User: What chemical problem does this site on the Halobacterial output domain-containing protein from Halohasta pose for a binder?

Model: It combines a strand edge, whose backbone offers hydrogen bonds, with a helical surface where hydrophobic side chains lie among charged ones. A binder has to cover the greasy parts without stranding polar groups. All structures and binding effects here are computed predictions, not measurements.

User: The target sequence is MIEDLSPTPADSTGTQTHSFTPSADQSIDVSIIRAVASVSGVDPLSLEPRLYDVVDPDALKRLLNSASSEMRITFLFGVYEVSVTGDGHIFVRDDTTAVQ

The starting minibinder is SLYRFFIRLTAAGGGPPGALSEKSLEPLADIVKLFITHVKKAPSKEDREFIKENLREFLQQIKKLNPEVAKRIEERLPDDLKEVLN

Backbone model:
């Protein structure tokens, strides 16, 4: 069962993670851009850096399509750590510190 | 502030069978080329070493998930891999 939830911080301390559910209506690269723009508070068309400067969006889409739903791809997008699962969930974390 | 680049693969669950397939070869090879490009563009030794370490981890995850795909990637980019990993 897929639940469509508003982006809400789930973490309790100095790191905030925003989650986004899969959207059947849009490709994963568009979903990533919109997720990061939402967390950043900017227009998706004005988002910097561009996704294609961070990762090849076609390679990302093809990898996710070829991988199992349990695969997770994590990368840096500006100051954010972005994770995408094979089933299309997106997590955006504000990486303001080297937290471990 | 720092020039930080990485891409990481992880897989949940008890086993890696089929997490990556032969269909993953080309997009993974493209991502490895992106790592190499970023190592060459990085402005400092610290940034280059950070990216090189993450490339090593990325290749190890591919090898763990599908050793044949990892072998095929290494065969395609031997000189670029040697330069980056040294």
């Amino acid at each position: 069962m897929i639940e469509d939830l508003s982006p809400t911080p789930a973490d309790s301390t100095g790191t905030q993670t925003h989650s986004f559910t899969p959207s059947a209506d849009q490709s994963i690269d568009v979903s990533i851009i919109r997720a990061v723009a939402s967390v950043s508070g900017v227009d998706p068309l004005s988002l910097e850096p561009r996704l294609y400067d961070v990762v090849d969006p076609d390679a990302l889409k093809r990898l996710l399509n070829s991988a199992s739903s349990e695969m997770r791809i994590t990368f840096l997008f500006g100051v954010y750590e972005v994770s995408v699962t094979g089933d299309g969930h997106i997590f955006v974390r504000d990486d303001t510190t080297a937290v471990q | 502030s720092l020039y930080r680049f990485f891409i990481r693969l992880t897989a949940a669950g008890g086993g890696p069978p089929g997490a990556l397939s032969e269909k993953s070869l080309e997009p993974l090879a493209d991502i490895v080329k992106l790592f190499i490009t970023h190592v060459k563009k990085a402005p400092s030794k610290e940034d280059r070493e950070f990216i090189k370490e993450n490339l090593r981890e990325f290749l190890q995850q591919i090898k763990k998930l599908n050793p044949e795909v990892a072998k095929r990637i290494e065969e395609r980019l031997p000189d670029d891999l040697k330069e980056v990993l040294n």

With that as the baseline, what do the binder changes R4->V, S24->Q and P27->A do?

Model: The design comes out far behind in the prediction. Binder V4 rests against target L76, but the arginine's salt bridge to target D95 is gone. Q24 still hydrogen-bonds to target S66, and A27 meets the same helical residues as proline. Lost charge pairing may matter, as may weaker cover of target M71, which binder L65 leaves.

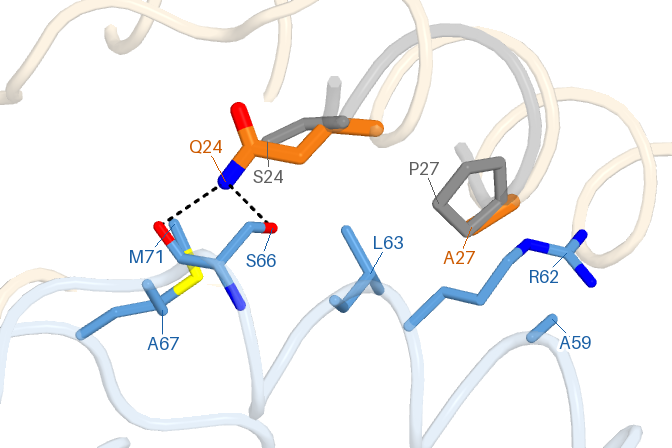
P27->A and S24->Q beside target A59, R62, L63 and S66, with old side chains gray, new ones orange and target residues blue. The close-ups each come from a single predicted structure, whose polar contacts are dashed; the text goes by what most predictions agree on, which may be fewer bonds.

User: How about R8->F, T10->V and K23->L?

Model: The modelled interface deteriorates. Binder positions 8 and 10 keep their backbone hydrogen bonds to target T74 and R72, and L23 only grazes target S66. The added hydrophobic groups find no new packing, while binder F6 loses touch with target E81.

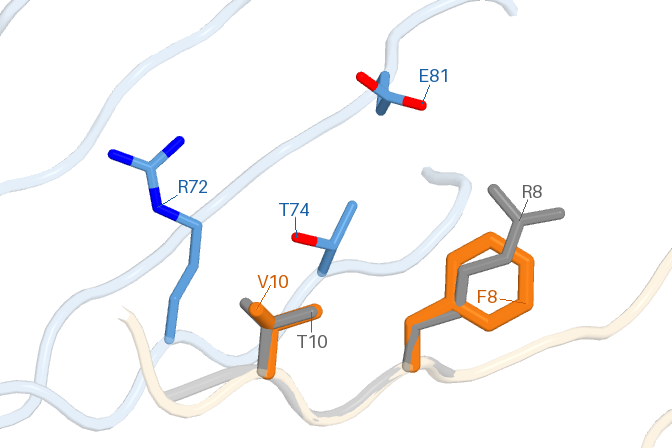
R8->F and T10->V with target R72, T74 and E81.

User: And R4->K, S21->D and L28->I?

Model: This trial comes out behind in the prediction. Lysine keeps the charge at binder position 4 but not the salt bridge to target D95. I28 still lies against target L63, D21 adds little, and binder S24 loses its hydrogen bond to target S66. The missing polar links are a plausible cost.

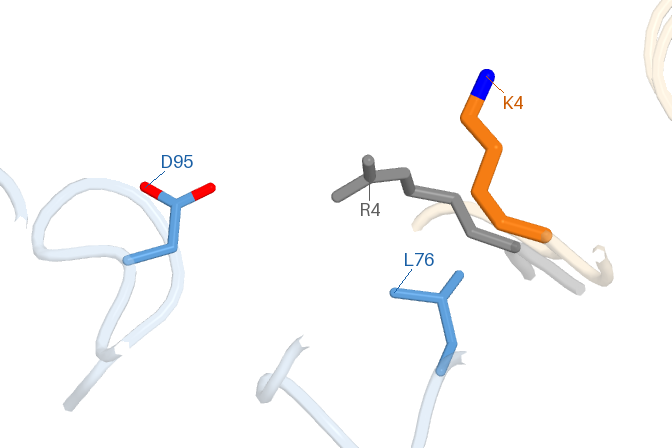
R4->K with target L76 and D95.

User: What happens with S24->N, P27->S and D30->N?

Model: The modelled interface deteriorates. Binder N24 preserves the hydrogen bond to target S66, but S27 only brushes target A59, R62 and L63, where proline sat snugly. N30 removes a likely repulsion from target D56, along with the salt bridge to target R62.

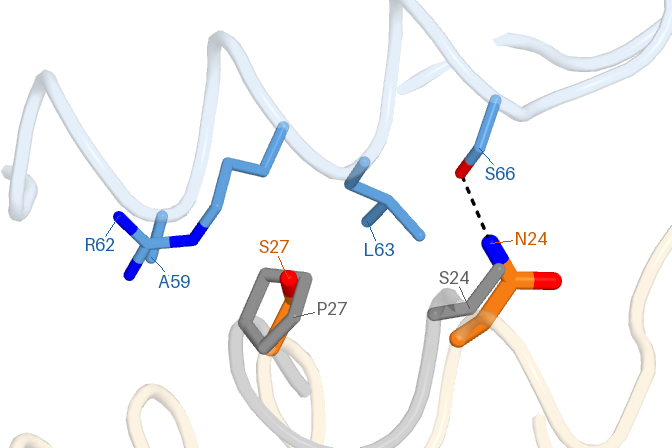
P27->S and S24->N near target A59, R62, L63 and S66.

User: What about F5->Y, R8->T and L9->N?

Model: They come out behind in the prediction, and the pose shifts. The binder strand slips along its partner, so position 8 pairs with target R72 instead of T74. Y5 gains packing against target V55, I73 and F75, but N9 gives up target M71 and binder F6 leaves target F75, L76 and E81.

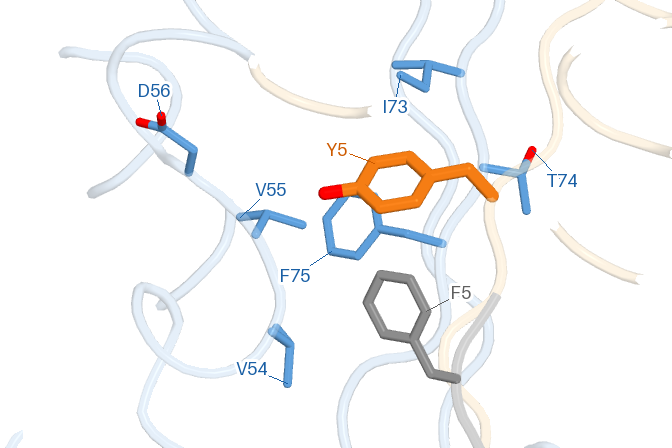
F5->Y with target V55, I73 and F75, the old binder laid onto the new pose.

User: How do A11->T, A19->E and L20->K fare?

Model: The modelled interface deteriorates sharply. Binder L20 lay against target M71, whereas K20 has no lasting contact. E19 meets M71 but loses the backbone hydrogen bond to target S68, and T11 makes only glancing contact. Charged groups probably make poor cover for a methionine.

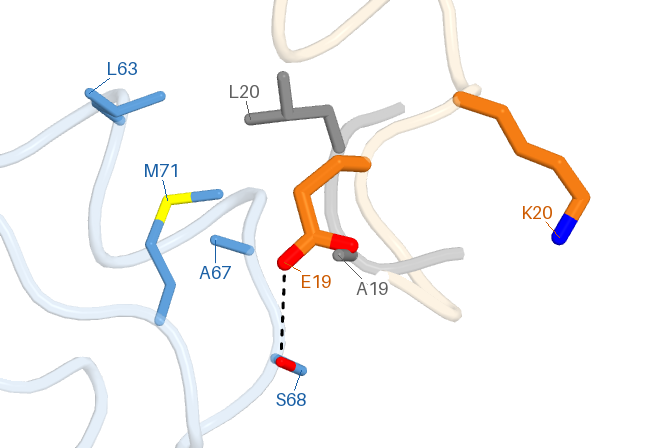
A19->E and L20->K near target L63, A67, S68 and M71.

User: And A12->Q, L20->K and L65->H?

Model: The prediction puts this variant far behind. Binder Q12 gains a backbone hydrogen bond to target E70, but positions 20 and 65 both let go of target M71, as does binder L9. Stripping away the methionine's hydrophobic neighbours likely outweighs the new bond.

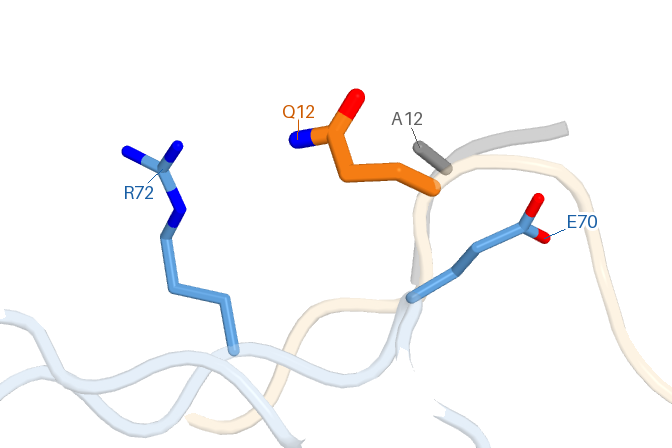
A12->Q with target E70 and R72.

User: What follows from I7->Q, R8->T and P27->I?

Model: The design falls far behind in the prediction, with no reliable placement on the target. In the baseline, binder I7 skims target V55, I73 and F75, R8 pairs with the target strand, and P27 sits against the target helix. With no new contacts to read, the cause stays open.

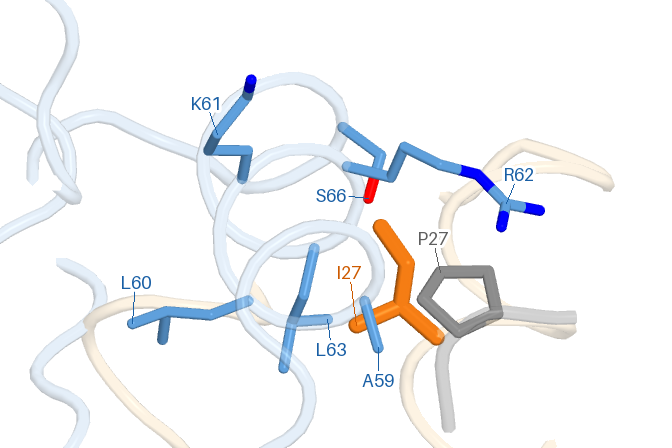
P27->I near target A59, R62 and L63, the variant laid onto the earlier design's pose.

User: How about F5->L, P27->F and L34->F?

Model: The modelled interface deteriorates badly. Binder L5 reaches target V54, and F34 spreads from target V55 to V54 and D56. F27 keeps target R62 and L63 but loses A59. The larger ring may fit this spot less well than proline, though the contacts hardly explain so large a drop.

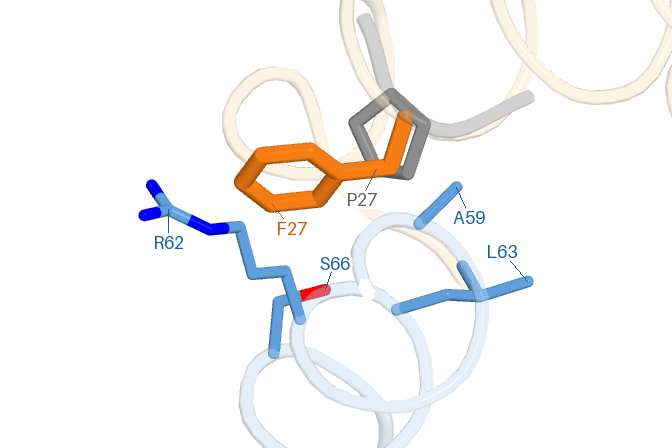
P27->F with target A59, R62, L63 and S66.

User: What do R4->G, A19->F and L20->F give?

Model: A design that comes out behind in the prediction. Binder G4 cannot form the salt bridge to target D95. F19 settles against target S68, E70 and M71, but F20 turns from M71 to target L63 and A67, and binder L65 also leaves M71. The new packing apparently fails to repay these losses.

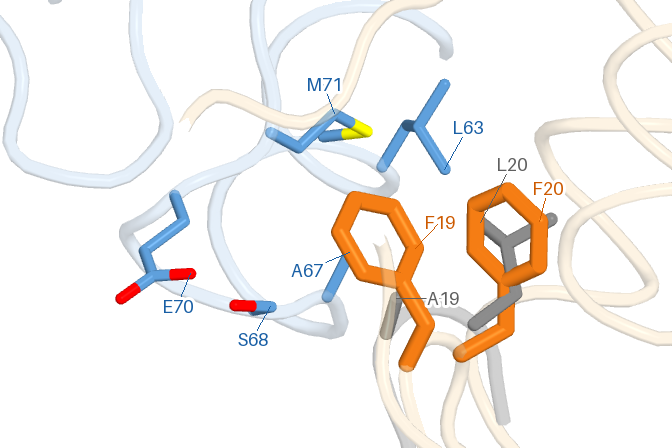
A19->F and L20->F among target L63, A67, S68, E70 and M71.

User: And F6->W, T10->S and A19->G?

Model: The modelled interface improves, and all three changes enter the baseline. Binder W6 covers target T74, F75, L76 and E81, as phenylalanine did, perhaps more fully. S10 and G19 keep their backbone bonds, and binder S21 gains a hydrogen bond to the backbone of target S66. No single change can take the credit.

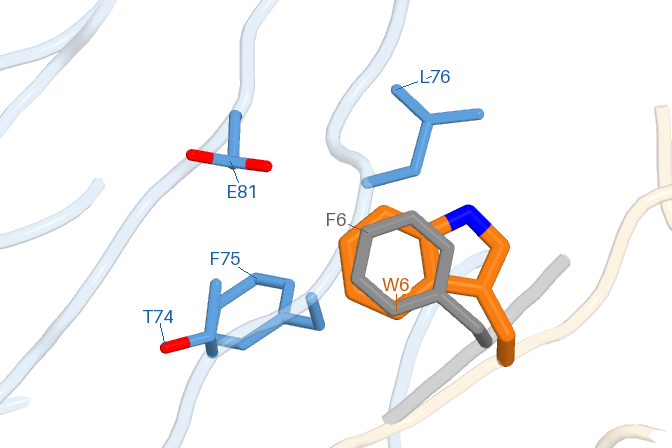
F6->W with target T74, F75, L76 and E81.

User: What happens with L9->P, S24->P and E26->R?

Model: They come out far behind in the prediction, and no trustworthy pose emerges. Binder L9 had rested on target M71 and I73, S24 had bonded to target S66, and E26 had grazed target R62. Proline lacks a backbone NH and could disrupt the strand or helix, while R26 might repel R62.

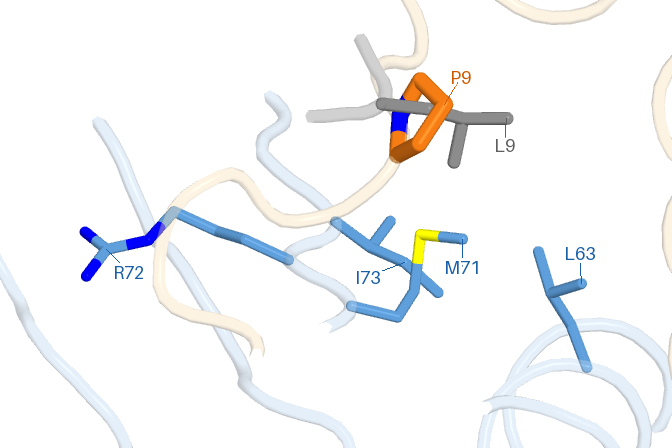
L9->P near target L63, M71, R72 and I73, the variant laid onto the earlier design's pose.

User: What about W6->D, S10->M and L34->M?

Model: The design stays about level in the prediction, so the baseline stands. Binder D6 loses most of tryptophan's contacts but keeps target L76 and adds a backbone hydrogen bond to it. M10 still pairs with target R72, and M34 closes in on target V55 and D56. Gains may offset the lost ring.

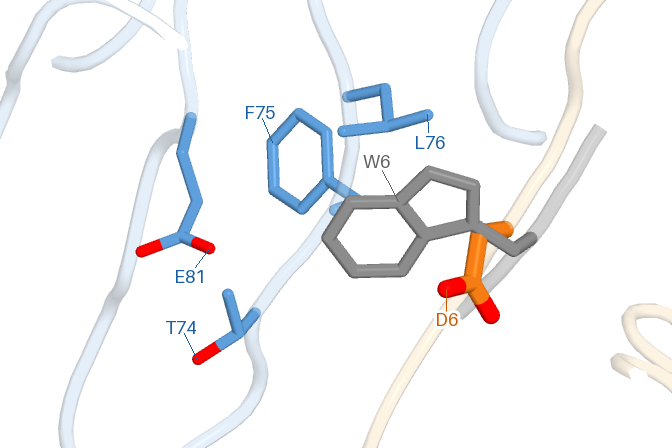
W6->D with target T74, F75, L76 and E81.

User: And I7->A, K23->L and P27->A?

Model: The modelled interface deteriorates greatly. Binder A7 no longer reaches target V55 or I73, L23 stays peripheral, and A27 keeps proline's partners. These modest differences explain little. Smaller side chains may fill the interface less well, or proline's rigidity may matter.

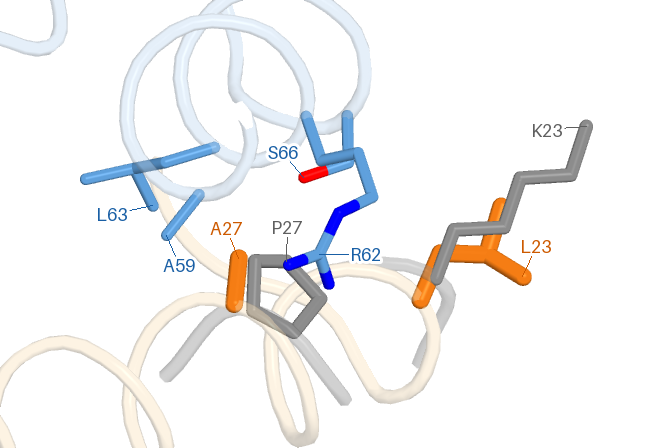
P27->A and K23->L near target A59, R62, L63 and S66.

User: How do R8->K, L9->V and I31->Y do?

Model: The modelled interface is essentially unchanged, and the baseline stays. Binder I31 only skimmed target A59 and L63, whereas Y31 lies against both, plus V55, D56 and L60, and hydrogen-bonds to the helix region's backbone. K8 keeps the strand pairing, but V9 loosens from target M71 and I73, possibly cancelling a gain.

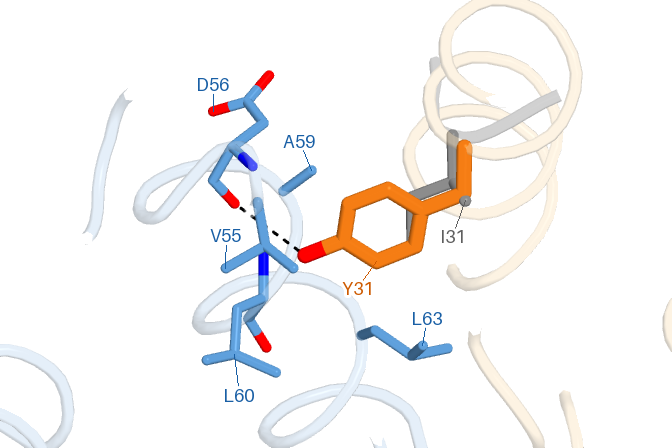
I31->Y with target V55, D56, A59, L60 and L63.

User: What about W6->Y, I31->W and L65->F?

Model: This trial comes out ahead in the prediction and becomes the baseline. Binder W31 fills a hydrophobic patch of target V55, A59, L60, L63 and I73. Y6 hydrogen-bonds to target D95 and pairs with the backbone of target L76, while F65 keeps target M71 covered. Binder R8 gains a salt bridge to target E81, and F50 meets target T97, though G19 and S21 lose their hydrogen bonds. Better burial and polar pairing probably both contribute.

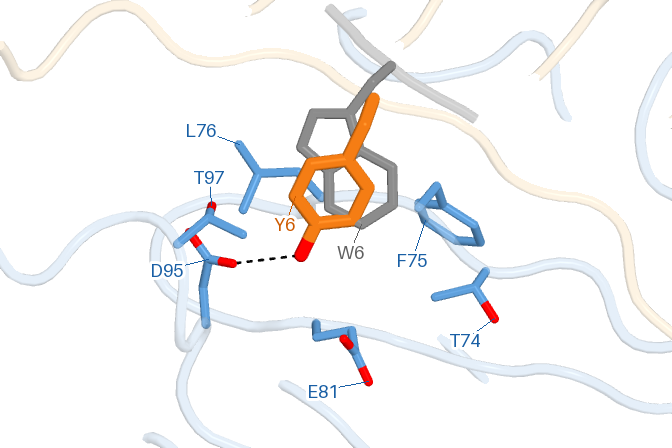
W6->Y with target T74, F75, L76, E81, D95 and T97.

User: And Y6->H, E26->D and P27->V?

Model: The variant lands far behind in the prediction. Binder H6 stays against target F75 and L76 but loses tyrosine's hydrogen bonds and its contact with target E81. V27 drops target R62, and position 26 remains out of contact. Both the strand and the helix seem to lose grip.

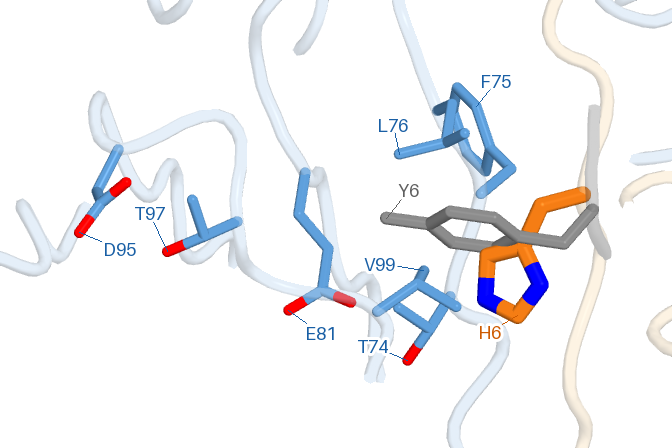
Y6->H with target F75, L76, E81 and D95.

User: What do A12->W, L28->Y and F50->Q do?

Model: The modelled interface deteriorates. Binder W12 gains packing and a backbone bond with target E70, and Y28 still meets target L63. However, Q50 loses target T97, and binder Y6 switches its hydrogen bond from target D95 to E81. Those losses may outweigh the extended strand pairing.

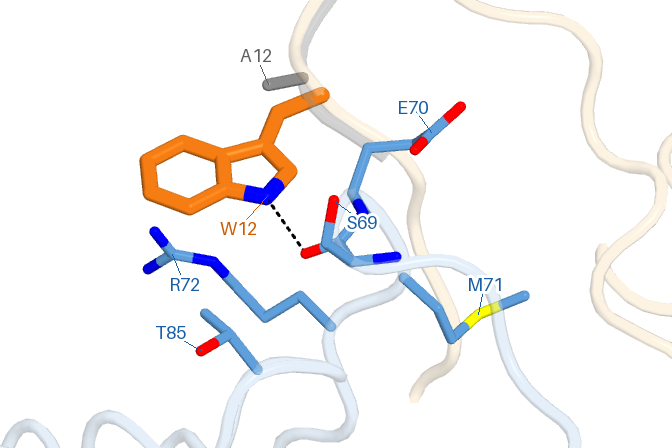
A12->W near target E70, M71 and R72.

User: Which design is best overall?

Model: The one carrying F6->Y, T10->S, A19->G, I31->W and L65->F. It comes out far ahead of the start in the prediction, with a confidently modelled interface.

Its sequence is SLYRFYIRLSAAGGGPPGGLSEKSLEPLADWVKLFITHVKKAPSKEDREFIKENLREFLQQIKKFNPEVAKRIEERLPDDLKEVLN

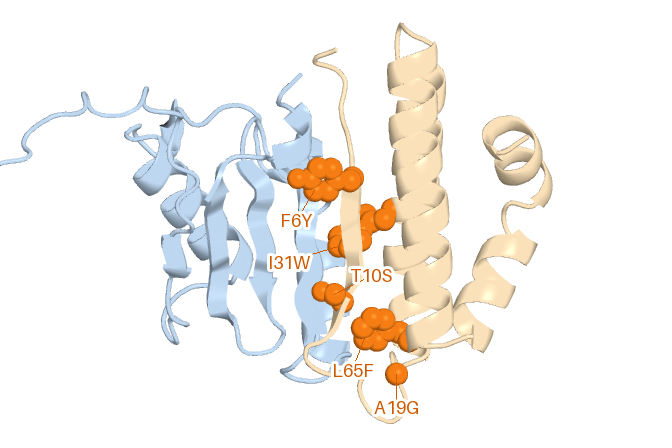
The final complex, target pale blue and binder pale orange, with side chains that differ from the start as orange spheres.

User: So what does this target want from a binder?

Model: The predictions favor a strand held in register, with binder positions 6, 8 and 10 pairing with the backbone of target L76, T74 and R72. Tyrosine suits position 6, combining packing with a hydrogen bond to target D95, although an aspartate variant held level. Arginine at 8 can pair with target E81, while position 10 tolerates different side chains.

They also favor hydrophobic cover from the binder: tryptophan at 31 for the patch around target L60 and L63, leucine at 9 for target I73, leucine at 28 for target L63, leucine at 20 and phenylalanine at 65 for target M71, and phenylalanine at 50 for target T97. Proline at 27 looks worth keeping against target A59, R62 and L63, since every variant replacing it fell behind.

The predictions disfavor charged or polar replacements around target M71, proline within the binder strand, and changes that shift its register. Because changes always came in groups, each single-position preference remains an inference.